# Nanobody design review: a Bacteroidales nucleotidyltransferase domain-containing protein

Target, a nucleotidyltransferase domain-containing protein from Bacteroidales (possibly one domain of it): MVDRRNVIIKEISRLAGQMFSTGTGTVYLYGSQARGDSSPHSDWDILIVTDDSIATDDDFRYFAFPFAEIGWRYGEQITPLHYTKSQWDAEKDTAFYSNVLADAIKL

Starting nanobody, numbered sequentially along the chain: EVQLLESGGGEVQPGGSLRLSCAASGFTFSDYYMSWYRQAPGKQREWVSTINIEGYTLYAESVKGRFTISRDNAKNTLYLQMSSLRAEDTAVYYCATEEMVDGFYDRDSRDYWGQGTLVTVKP

The predicted pose of the binder on its target:
Amino acid sequence: MVDRRNVIIKEISRLAGQMFSTGTGTVYLYGSQARGDSSPHSDWDILIVTDDSIATDDDFRYFAFPFAEIGWRYGEQITPLHYTKSQWDAEKDTAFYSNVLADAIKL
Amino acid sequence: EVQLLESGGGEVQPGGSLRLSCAASGFTFSDYYMSWYRQAPGKQREWVSTINIEGYTLYAESVKGRFTISRDNAKNTLYLQMSSLRAEDTAVYYCATEEMVDGFYDRDSRDYWGQGTLVTVKP
């Protein structure tokens, strides 16, 4: 693959579009891959925020794990992080929340 | 029929180590992604680690660097090597199969889970 970054972003976006076709969730790229200052061995940091209405007992399995599988197909490490909307809003006063939003690219 | 049988749990002091095993039968073990989950009393079930059919691994941030997932396809056995154990690691640990269809977790499939093995890290 000539441009691995663009291929991986497209695959993550395709899955996000399929998974949340009714608008029940949003996927963000953040961290060094979003900023463009990654090293060759940098992980891909993905944030998945889902509506509370689709919450399950196994949200990580349903909404986050499939993105890690994309990474394995392309020899990359994708590290997904999942929150419900309520959980994510509860983080709004943390440094983590602010740092993520400073870099985030909606996919 | 699918069967998953966990073993290796017990009591341990903080900083200690345990190795969990999950004996699998009733399916072609080498064709399945395998995971460990845990559930502490009064809390929601939490994903711990996954290993795919090619041996790639993923870990929850809370256990990264302390736990190692592995599999032995010749023995149909999944493992979790736990080290540097902490009180917050106290939980019942479950192994489970993961079914993926075209990059999606199949919501219509029945999940197969073991009965669990208790790990208690003393205060």

All structures and effects on binding described here were computed, and none was tested by experiment.

## 1. Binder positions 58 and 104

The first variant combined Leu58→Gln in CDR2 with Phe104→Tyr in CDR3, and the predicted effect was negative. Leu58 had rested against target Trp72, and Phe104 against a helical patch of target Leu15, Gln18 and Met19. The variant could not be placed reliably, so its contacts were unknown. Both substitutions added polar groups at largely hydrophobic sites, where burying them may have been costly. The starting design remained the incumbent.

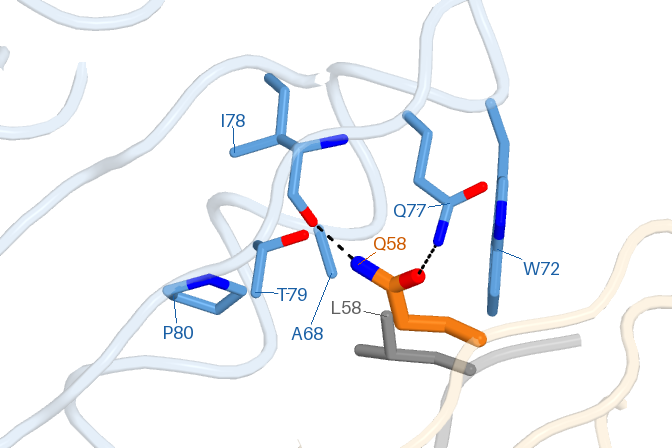
Leu58→Gln, with the old side chain gray, the new one orange and target residues, including Trp72, Gln77 and Pro80, blue. Here and below, any dashes link polar atoms that lie close in one sampled model; the discussion ignores those that don't recur across predictions.

## 2. Binder positions 96 and 105

Ala96→Gly and Tyr105→Glu, both in CDR3, were predicted to impair binding. Ala96 had only grazed target Arg61, whereas Tyr105 had hydrogen-bonded to it and lain against both it and target Tyr62. No dependable pose emerged. Glutamate could in principle pair with the arginine, but losing the aromatic ring, or loosening the loop's base with glycine, may have mattered more.

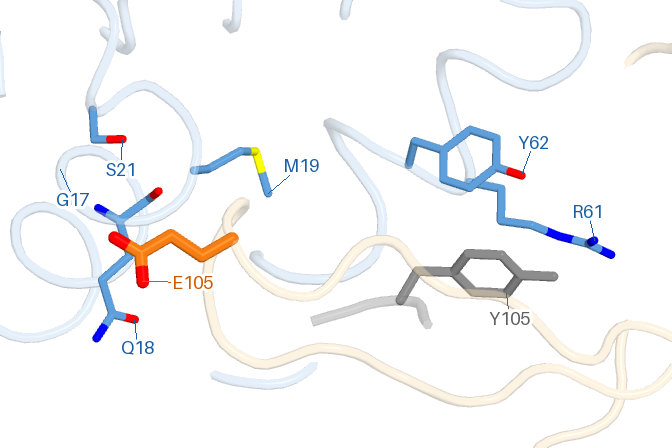
Tyr105→Glu, overlaid on the earlier design's pose, near target Gln18, Arg61 and Tyr62.

## 3. Binder positions 33 and 56

Tyr33→Val in CDR1 and Tyr56→Met in CDR2 were predicted to be tolerated, with no gain to displace the incumbent. Tyr33 had touched target Phe65, Glu69 and Trp72 and hydrogen-bonded to Glu69, while the shorter valine made no consistent contact. Met56 preserved the packing against target Trp72. Binder Tyr105 lost its hydrogen bond to target Arg61 but reached Phe65. Despite its contacts, Tyr33 appeared dispensable.

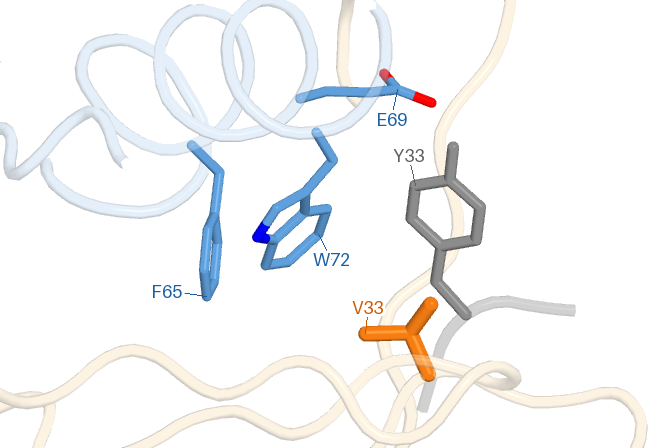
Tyr33→Val beside target Phe65, Glu69 and Trp72.

## 4. Binder positions 50 and 107

With Thr50→Phe in CDR2 and Arg107→Tyr in CDR3, the nanobody was less likely to bind, by the model. Thr50 had sat against target Phe65 and Arg107 against target Tyr62. The new complex was too uncertain to inspect. A phenyl ring may have crowded the space that threonine occupied, although the change at 107 could equally have been responsible.

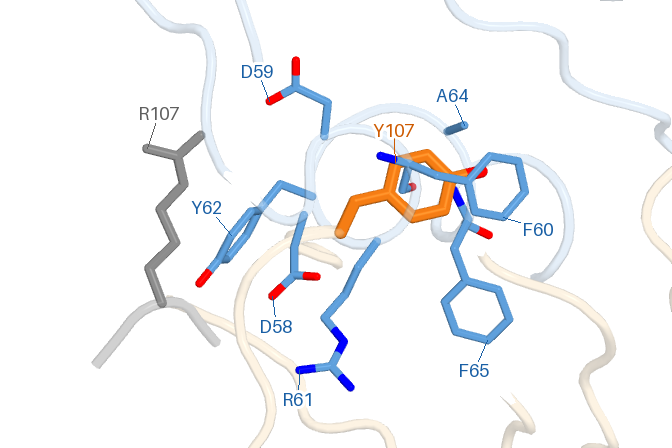
Arg107→Tyr, superimposed on the earlier design's pose, with target residues including Asp58, Arg61 and Tyr62.

## 5. Binder positions 98 and 100

Glu98→Met and Met100→Leu, both in CDR3, made the modelled interaction much stronger, and this variant became the incumbent. Position 98 exchanged a salt bridge with target Arg61 for packing against target Phe65, while Leu100 kept methionine's contacts with target Phe65 and Pro66.

Binder Tyr37 moved its hydrogen bond from target Arg61 to Asp58, and binder Tyr105 and Trp113 lost, respectively, a hydrogen bond and packing with that arginine. Better hydrophobic cover of Phe65 plausibly outweighed these losses, but the gain could not be divided between the substitutions.

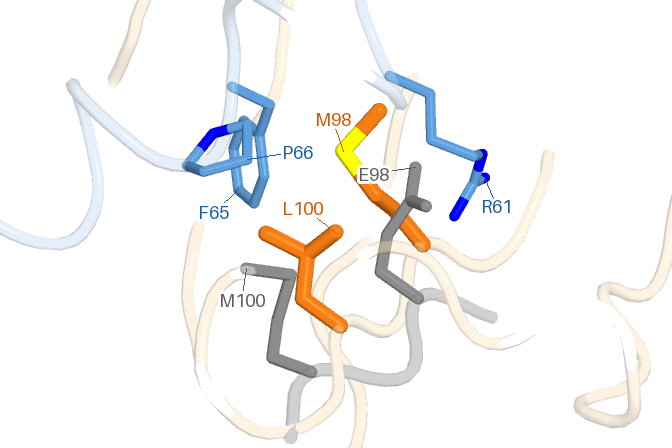
Glu98→Met and Met100→Leu with target Arg61, Phe65 and Pro66.

## 6. Binder positions 58 and 111

Leu58→Thr in CDR2 and Asp111→Asn in CDR3 were predicted to be severely damaging. In the incumbent, Leu58 lay among target Phe60, Trp72 and Pro80, and Asp111 formed a salt bridge with target Arg61. The variant had no trustworthy placement. Threonine offers less hydrophobic reach and asparagine carries no charge, so either interaction, or both, could have suffered.

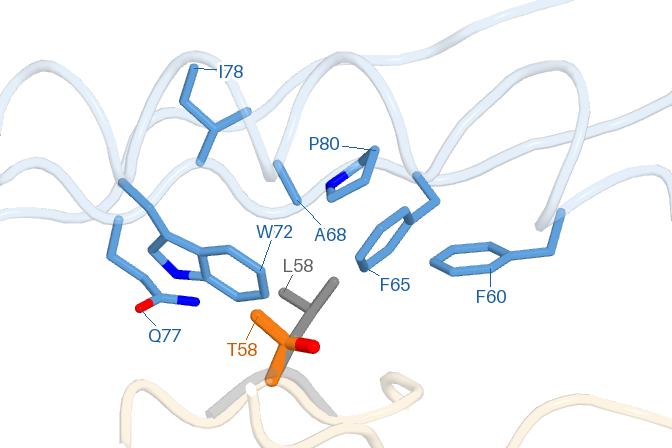
Leu58→Thr, laid over the earlier design's pose, among target residues including Phe60, Trp72 and Pro80.

## 7. Binder positions 57 and 98

For Thr57→Arg in CDR2 with Met98→Ile in CDR3, the predicted effect was strongly negative. Position 57 kept its hydrogen bond to target Gln77, which it made through its backbone, and Ile98 still touched target Phe65. Binder Leu58 did lose contact with target Trp72, but the contacts hardly explained so large a decline.

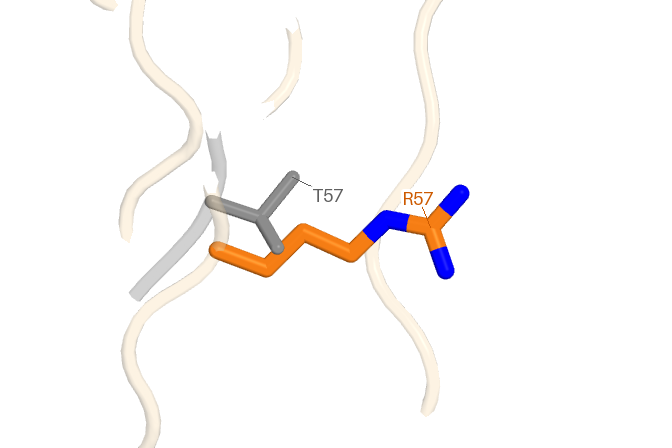
Thr57→Arg, with no target residue near enough to be drawn.

## 8. Binder positions 52 and 97

Asn52→Arg in CDR2 and Thr97→Ala in CDR3 left the nanobody far less likely to bind, by the model. Asn52 had leaned on target Trp72, while Thr97 had made no persistent contact. Without a credible pose the cause stayed open: arginine may have been too bulky beside the tryptophan, or alanine may have given the base of CDR3 less support.

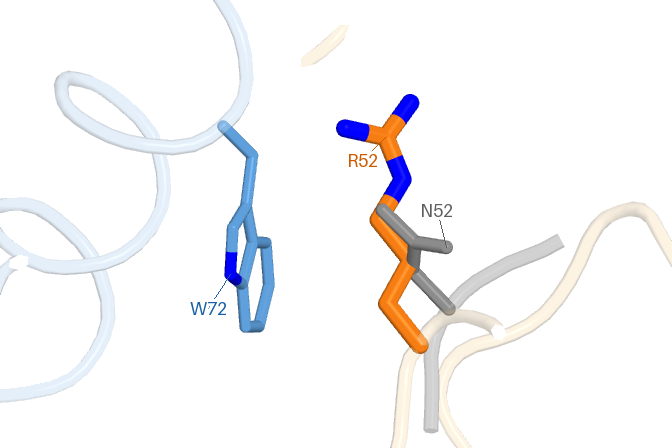
Asn52→Arg next to target Trp72.

## 9. Binder positions 52 and 98

Asn52→Ser and the reversion Met98→Glu left the modelled interaction about the same, so the incumbent stayed. Serine kept the contact with target Trp72. Glu98 recovered its salt bridge with target Arg61 and also touched Phe65.

In the framework, Tyr37 let go of target Asp58, Arg45 paired with that aspartate, and Gln44 hydrogen-bonded to target Asp57. Binder Thr50 also reached target Trp72. The two substitutions may each have been neutral, or their effects may have cancelled.

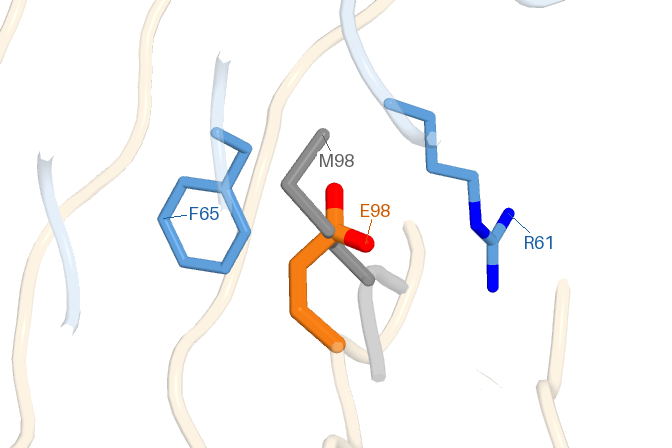
Met98→Glu alongside target Arg61 and Phe65.

## 10. Binder positions 100 and 110

The CDR3 substitutions Leu100→Phe and Arg110→Tyr weakened the modelled interaction. Phe100 met target Phe65 and Pro66 as leucine had, and neither residue at 110 engaged the target consistently. Binder Trp47 and Leu58 gained contact with target Phe65, but binder Tyr37 lost its packing against target Asp58, and binder Thr57 its backbone hydrogen bond to target Gln77. These scattered changes suggested that the larger ring might have shifted how the nanobody sat.

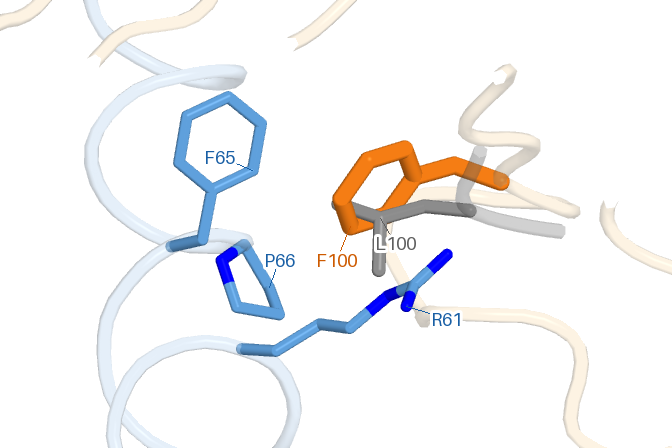
Leu100→Phe with target Arg61, Phe65 and Pro66.

## 11. Binder positions 98 and 100

Pairing Met98→Glu with Leu100→Phe was predicted to impair binding. Both positions kept their packing, Glu98 formed a salt bridge with target Arg61, and binder Tyr37 and Tyr105 regained hydrogen bonds to it. However, Tyr37 left target Asp58 and binder Tyr33 left target Phe65. Extra polar bonds to the arginine were evidently no guarantee of improvement, and a second decline involving Phe100 cast suspicion on that ring.

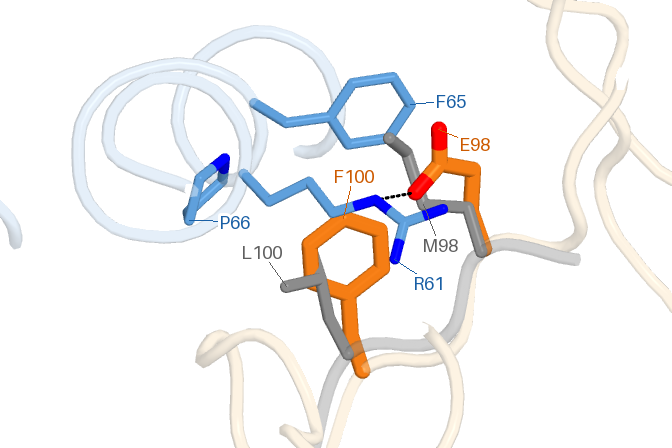
Met98→Glu and Leu100→Phe near target Arg61, Phe65 and Pro66.

## 12. Binder positions 52 and 99

Asn52→Ser in CDR2 with Glu99→Asp in CDR3 was predicted to be highly advantageous, and both were carried forward. Ser52 stayed against target Trp72. The backbone of Glu99 had hydrogen-bonded to target Arg61, whereas Asp99 had no stable contact, but its neighbour Met98 now reached target Phe60.

The shorter acid may have let CDR3 settle with methionine deeper in the aromatic patch. Serine could also have contributed, since any benefit in variant 9 might have been masked by the removal of Met98.

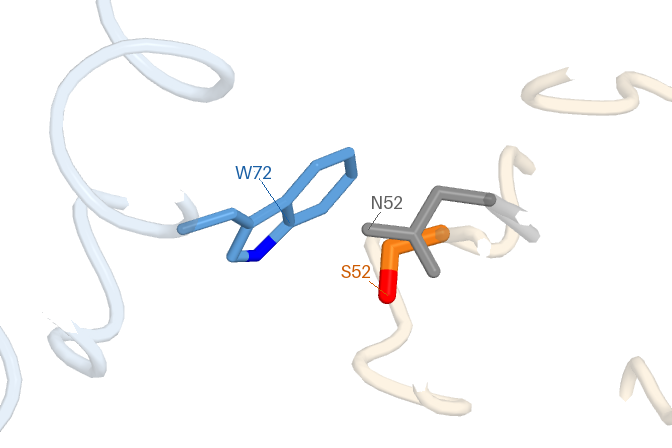
Asn52→Ser beside target Trp72.

## 13. Binder positions 98 and 111

Met98→Trp and Asp111→Gln in CDR3 had a negative predicted effect against the new incumbent. Tryptophan touched target Phe60, Arg61 and Phe65, just as methionine had. Gln111 stayed against Arg61 but could not form the salt bridge. Binder Thr97 lost its backbone hydrogen bond to that arginine and binder Leu100 lost target Pro66, although binder Arg107 gained target Tyr62. The missing charge and the added bulk were both plausible causes.

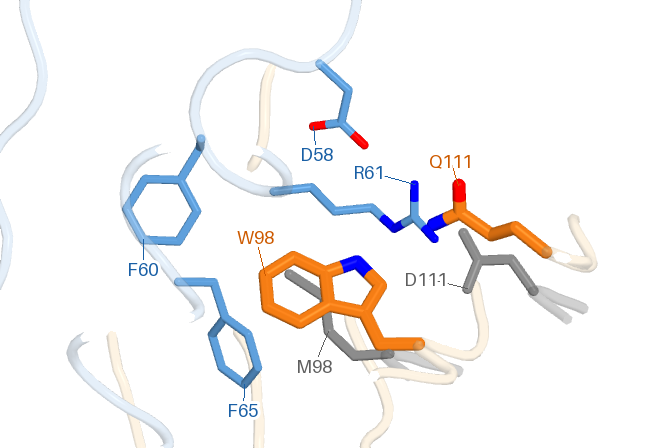
Met98→Trp and Asp111→Gln with target Asp58, Phe60, Arg61 and Phe65.

## 14. Binder positions 97 and 98

With the adjacent CDR3 substitutions Thr97→Lys and Met98→Ile, the modelled interaction became much weaker. Position 97 lost its backbone hydrogen bond to target Arg61. Ile98 touched that arginine but neither target Phe60 nor Phe65, and binder Leu100 slipped off target Pro66. Both variants containing Ile98 fell sharply, suggesting that a side chain branched near the backbone was a poor replacement for flexible methionine, though it was never tested alone.

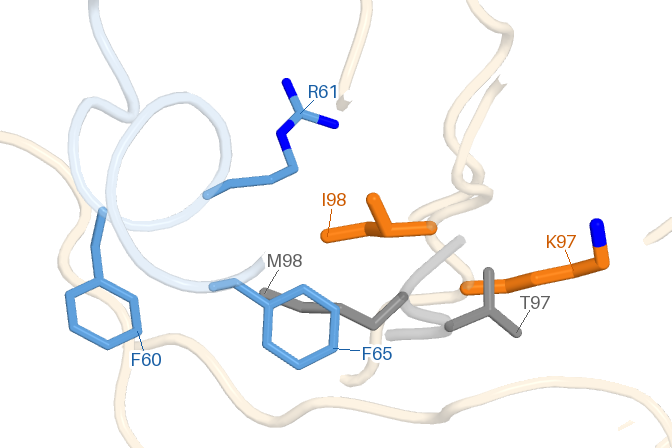
Thr97→Lys and Met98→Ile near target Phe60, Arg61 and Phe65.

## 15. Binder positions 98 and 100

Met98→Glu together with Leu100→Val was predicted to be damaging. Glu98 paired with target Arg61 and kept Phe65 but lost Phe60. Valine retained target Phe65 and Glu69 without reaching Pro66. The framework contacts around target Asp57 and Asp58 rearranged as in variant 9, and binder Tyr105 hydrogen-bonded to target Arg61. These polar gains apparently did not repay the reduced hydrophobic cover.

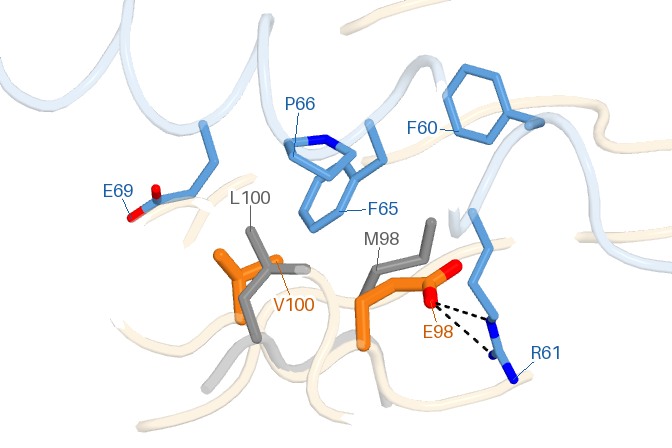
Met98→Glu and Leu100→Val with target Phe60, Arg61, Phe65, Pro66 and Glu69.

## 16. Binder positions 33 and 104

Tyr33→Pro in CDR1 and Phe104→Leu in CDR3 were predicted to improve binding, and the variant became the incumbent. Proline kept contact with target Phe65 while giving up Trp72 and Glu69, including the hydrogen bond. Leu104 covered target Leu15, Gln18 and Met19 as phenylalanine had.

Binder Tyr56 gained a hydrogen bond to the backbone of target Gly75 and packing against Gln77. Removing the ring at 33 may have let CDR2 approach more closely, although neither substitution was isolated.

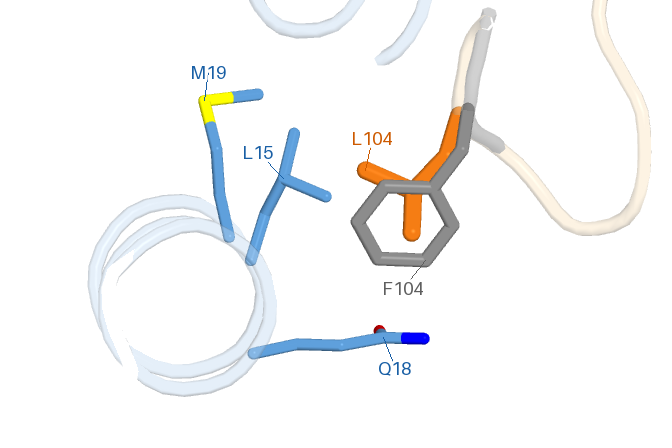
Phe104→Leu beside target Leu15, Gln18 and Met19.

## 17. Binder positions 56 and 105

Tyr56→Lys in CDR2 and Tyr105→Leu in CDR3 made binding less likely, by the model, and neither was kept. Lys56 still lay against target Trp72, but lost target Gln77 and Gly75, along with the hydrogen bond. Tyr105 had rested on target Arg61 and Tyr62, whereas leucine merely brushed Arg61. Binder Leu58, Leu100 and Leu104 also lost target Phe60, Pro66 and Leu15, respectively, so one or both tyrosines probably helped to seat the wider interface.

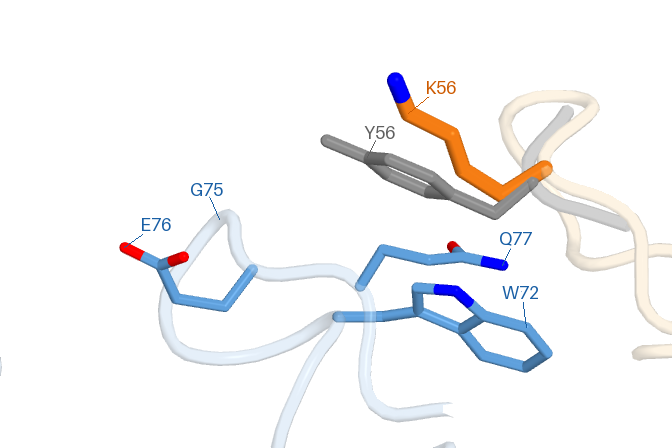
Tyr56→Lys with target Trp72, Gly75, Glu76 and Gln77.

## The final design

Variant 16 was the best overall, carrying Tyr33→Pro, Asn52→Ser, Glu98→Met, Glu99→Asp, Met100→Leu and Phe104→Leu. Its interface was modelled with confidence, and it was predicted to bind far better than the starting nanobody.

Final sequence: EVQLLESGGGEVQPGGSLRLSCAASGFTFSDYPMSWYRQAPGKQREWVSTISIEGYTLYAESVKGRFTISRDNAKNTLYLQMSSLRAEDTAVYYCATMDLVDGLYDRDSRDYWGQGTLVTVKP

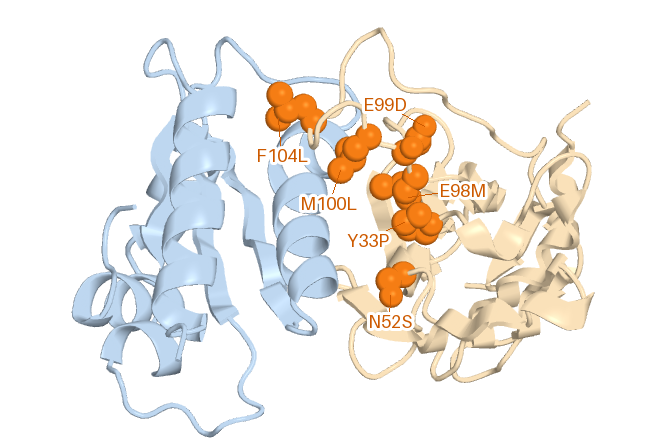
The final complex, with the target pale blue, the binder pale orange and the side chains that differ from the start as orange spheres.

## What this target wants from a binder

The predictions favored hydrophobic side chains of moderate size over target Phe60, Phe65, Pro66 and Trp72, supplied by binder Met98, Leu100 and Leu58 with support from Trp47 and Thr50. Leucine at 104 sufficed for the patch around target Leu15 and Met19. Compact residues suited binder positions 33 and 52, and Asp99 accompanied a large gain without steadily touching the target.

Around this core, the favored design kept binder Asp111 paired with target Arg61, binder Tyr105 against target Arg61 and Tyr62, and binder Tyr56 bonded to target Gly75. Binder Tyr37 hydrogen-bonded to target Asp58 and Arg61, and the backbones of binder Thr57 and Thr97 held target Gln77 and Arg61, respectively.

Because substitutions always came in pairs, individual preferences remained inferences. The predictions argued against polar residues at binder position 58, isoleucine at 98, phenylalanine or valine at 100, removing the charge at 111, and replacing Thr97 or Tyr105. They also gave no reward for trading hydrophobic cover of the target's phenylalanines for more polar bonds to its Arg61.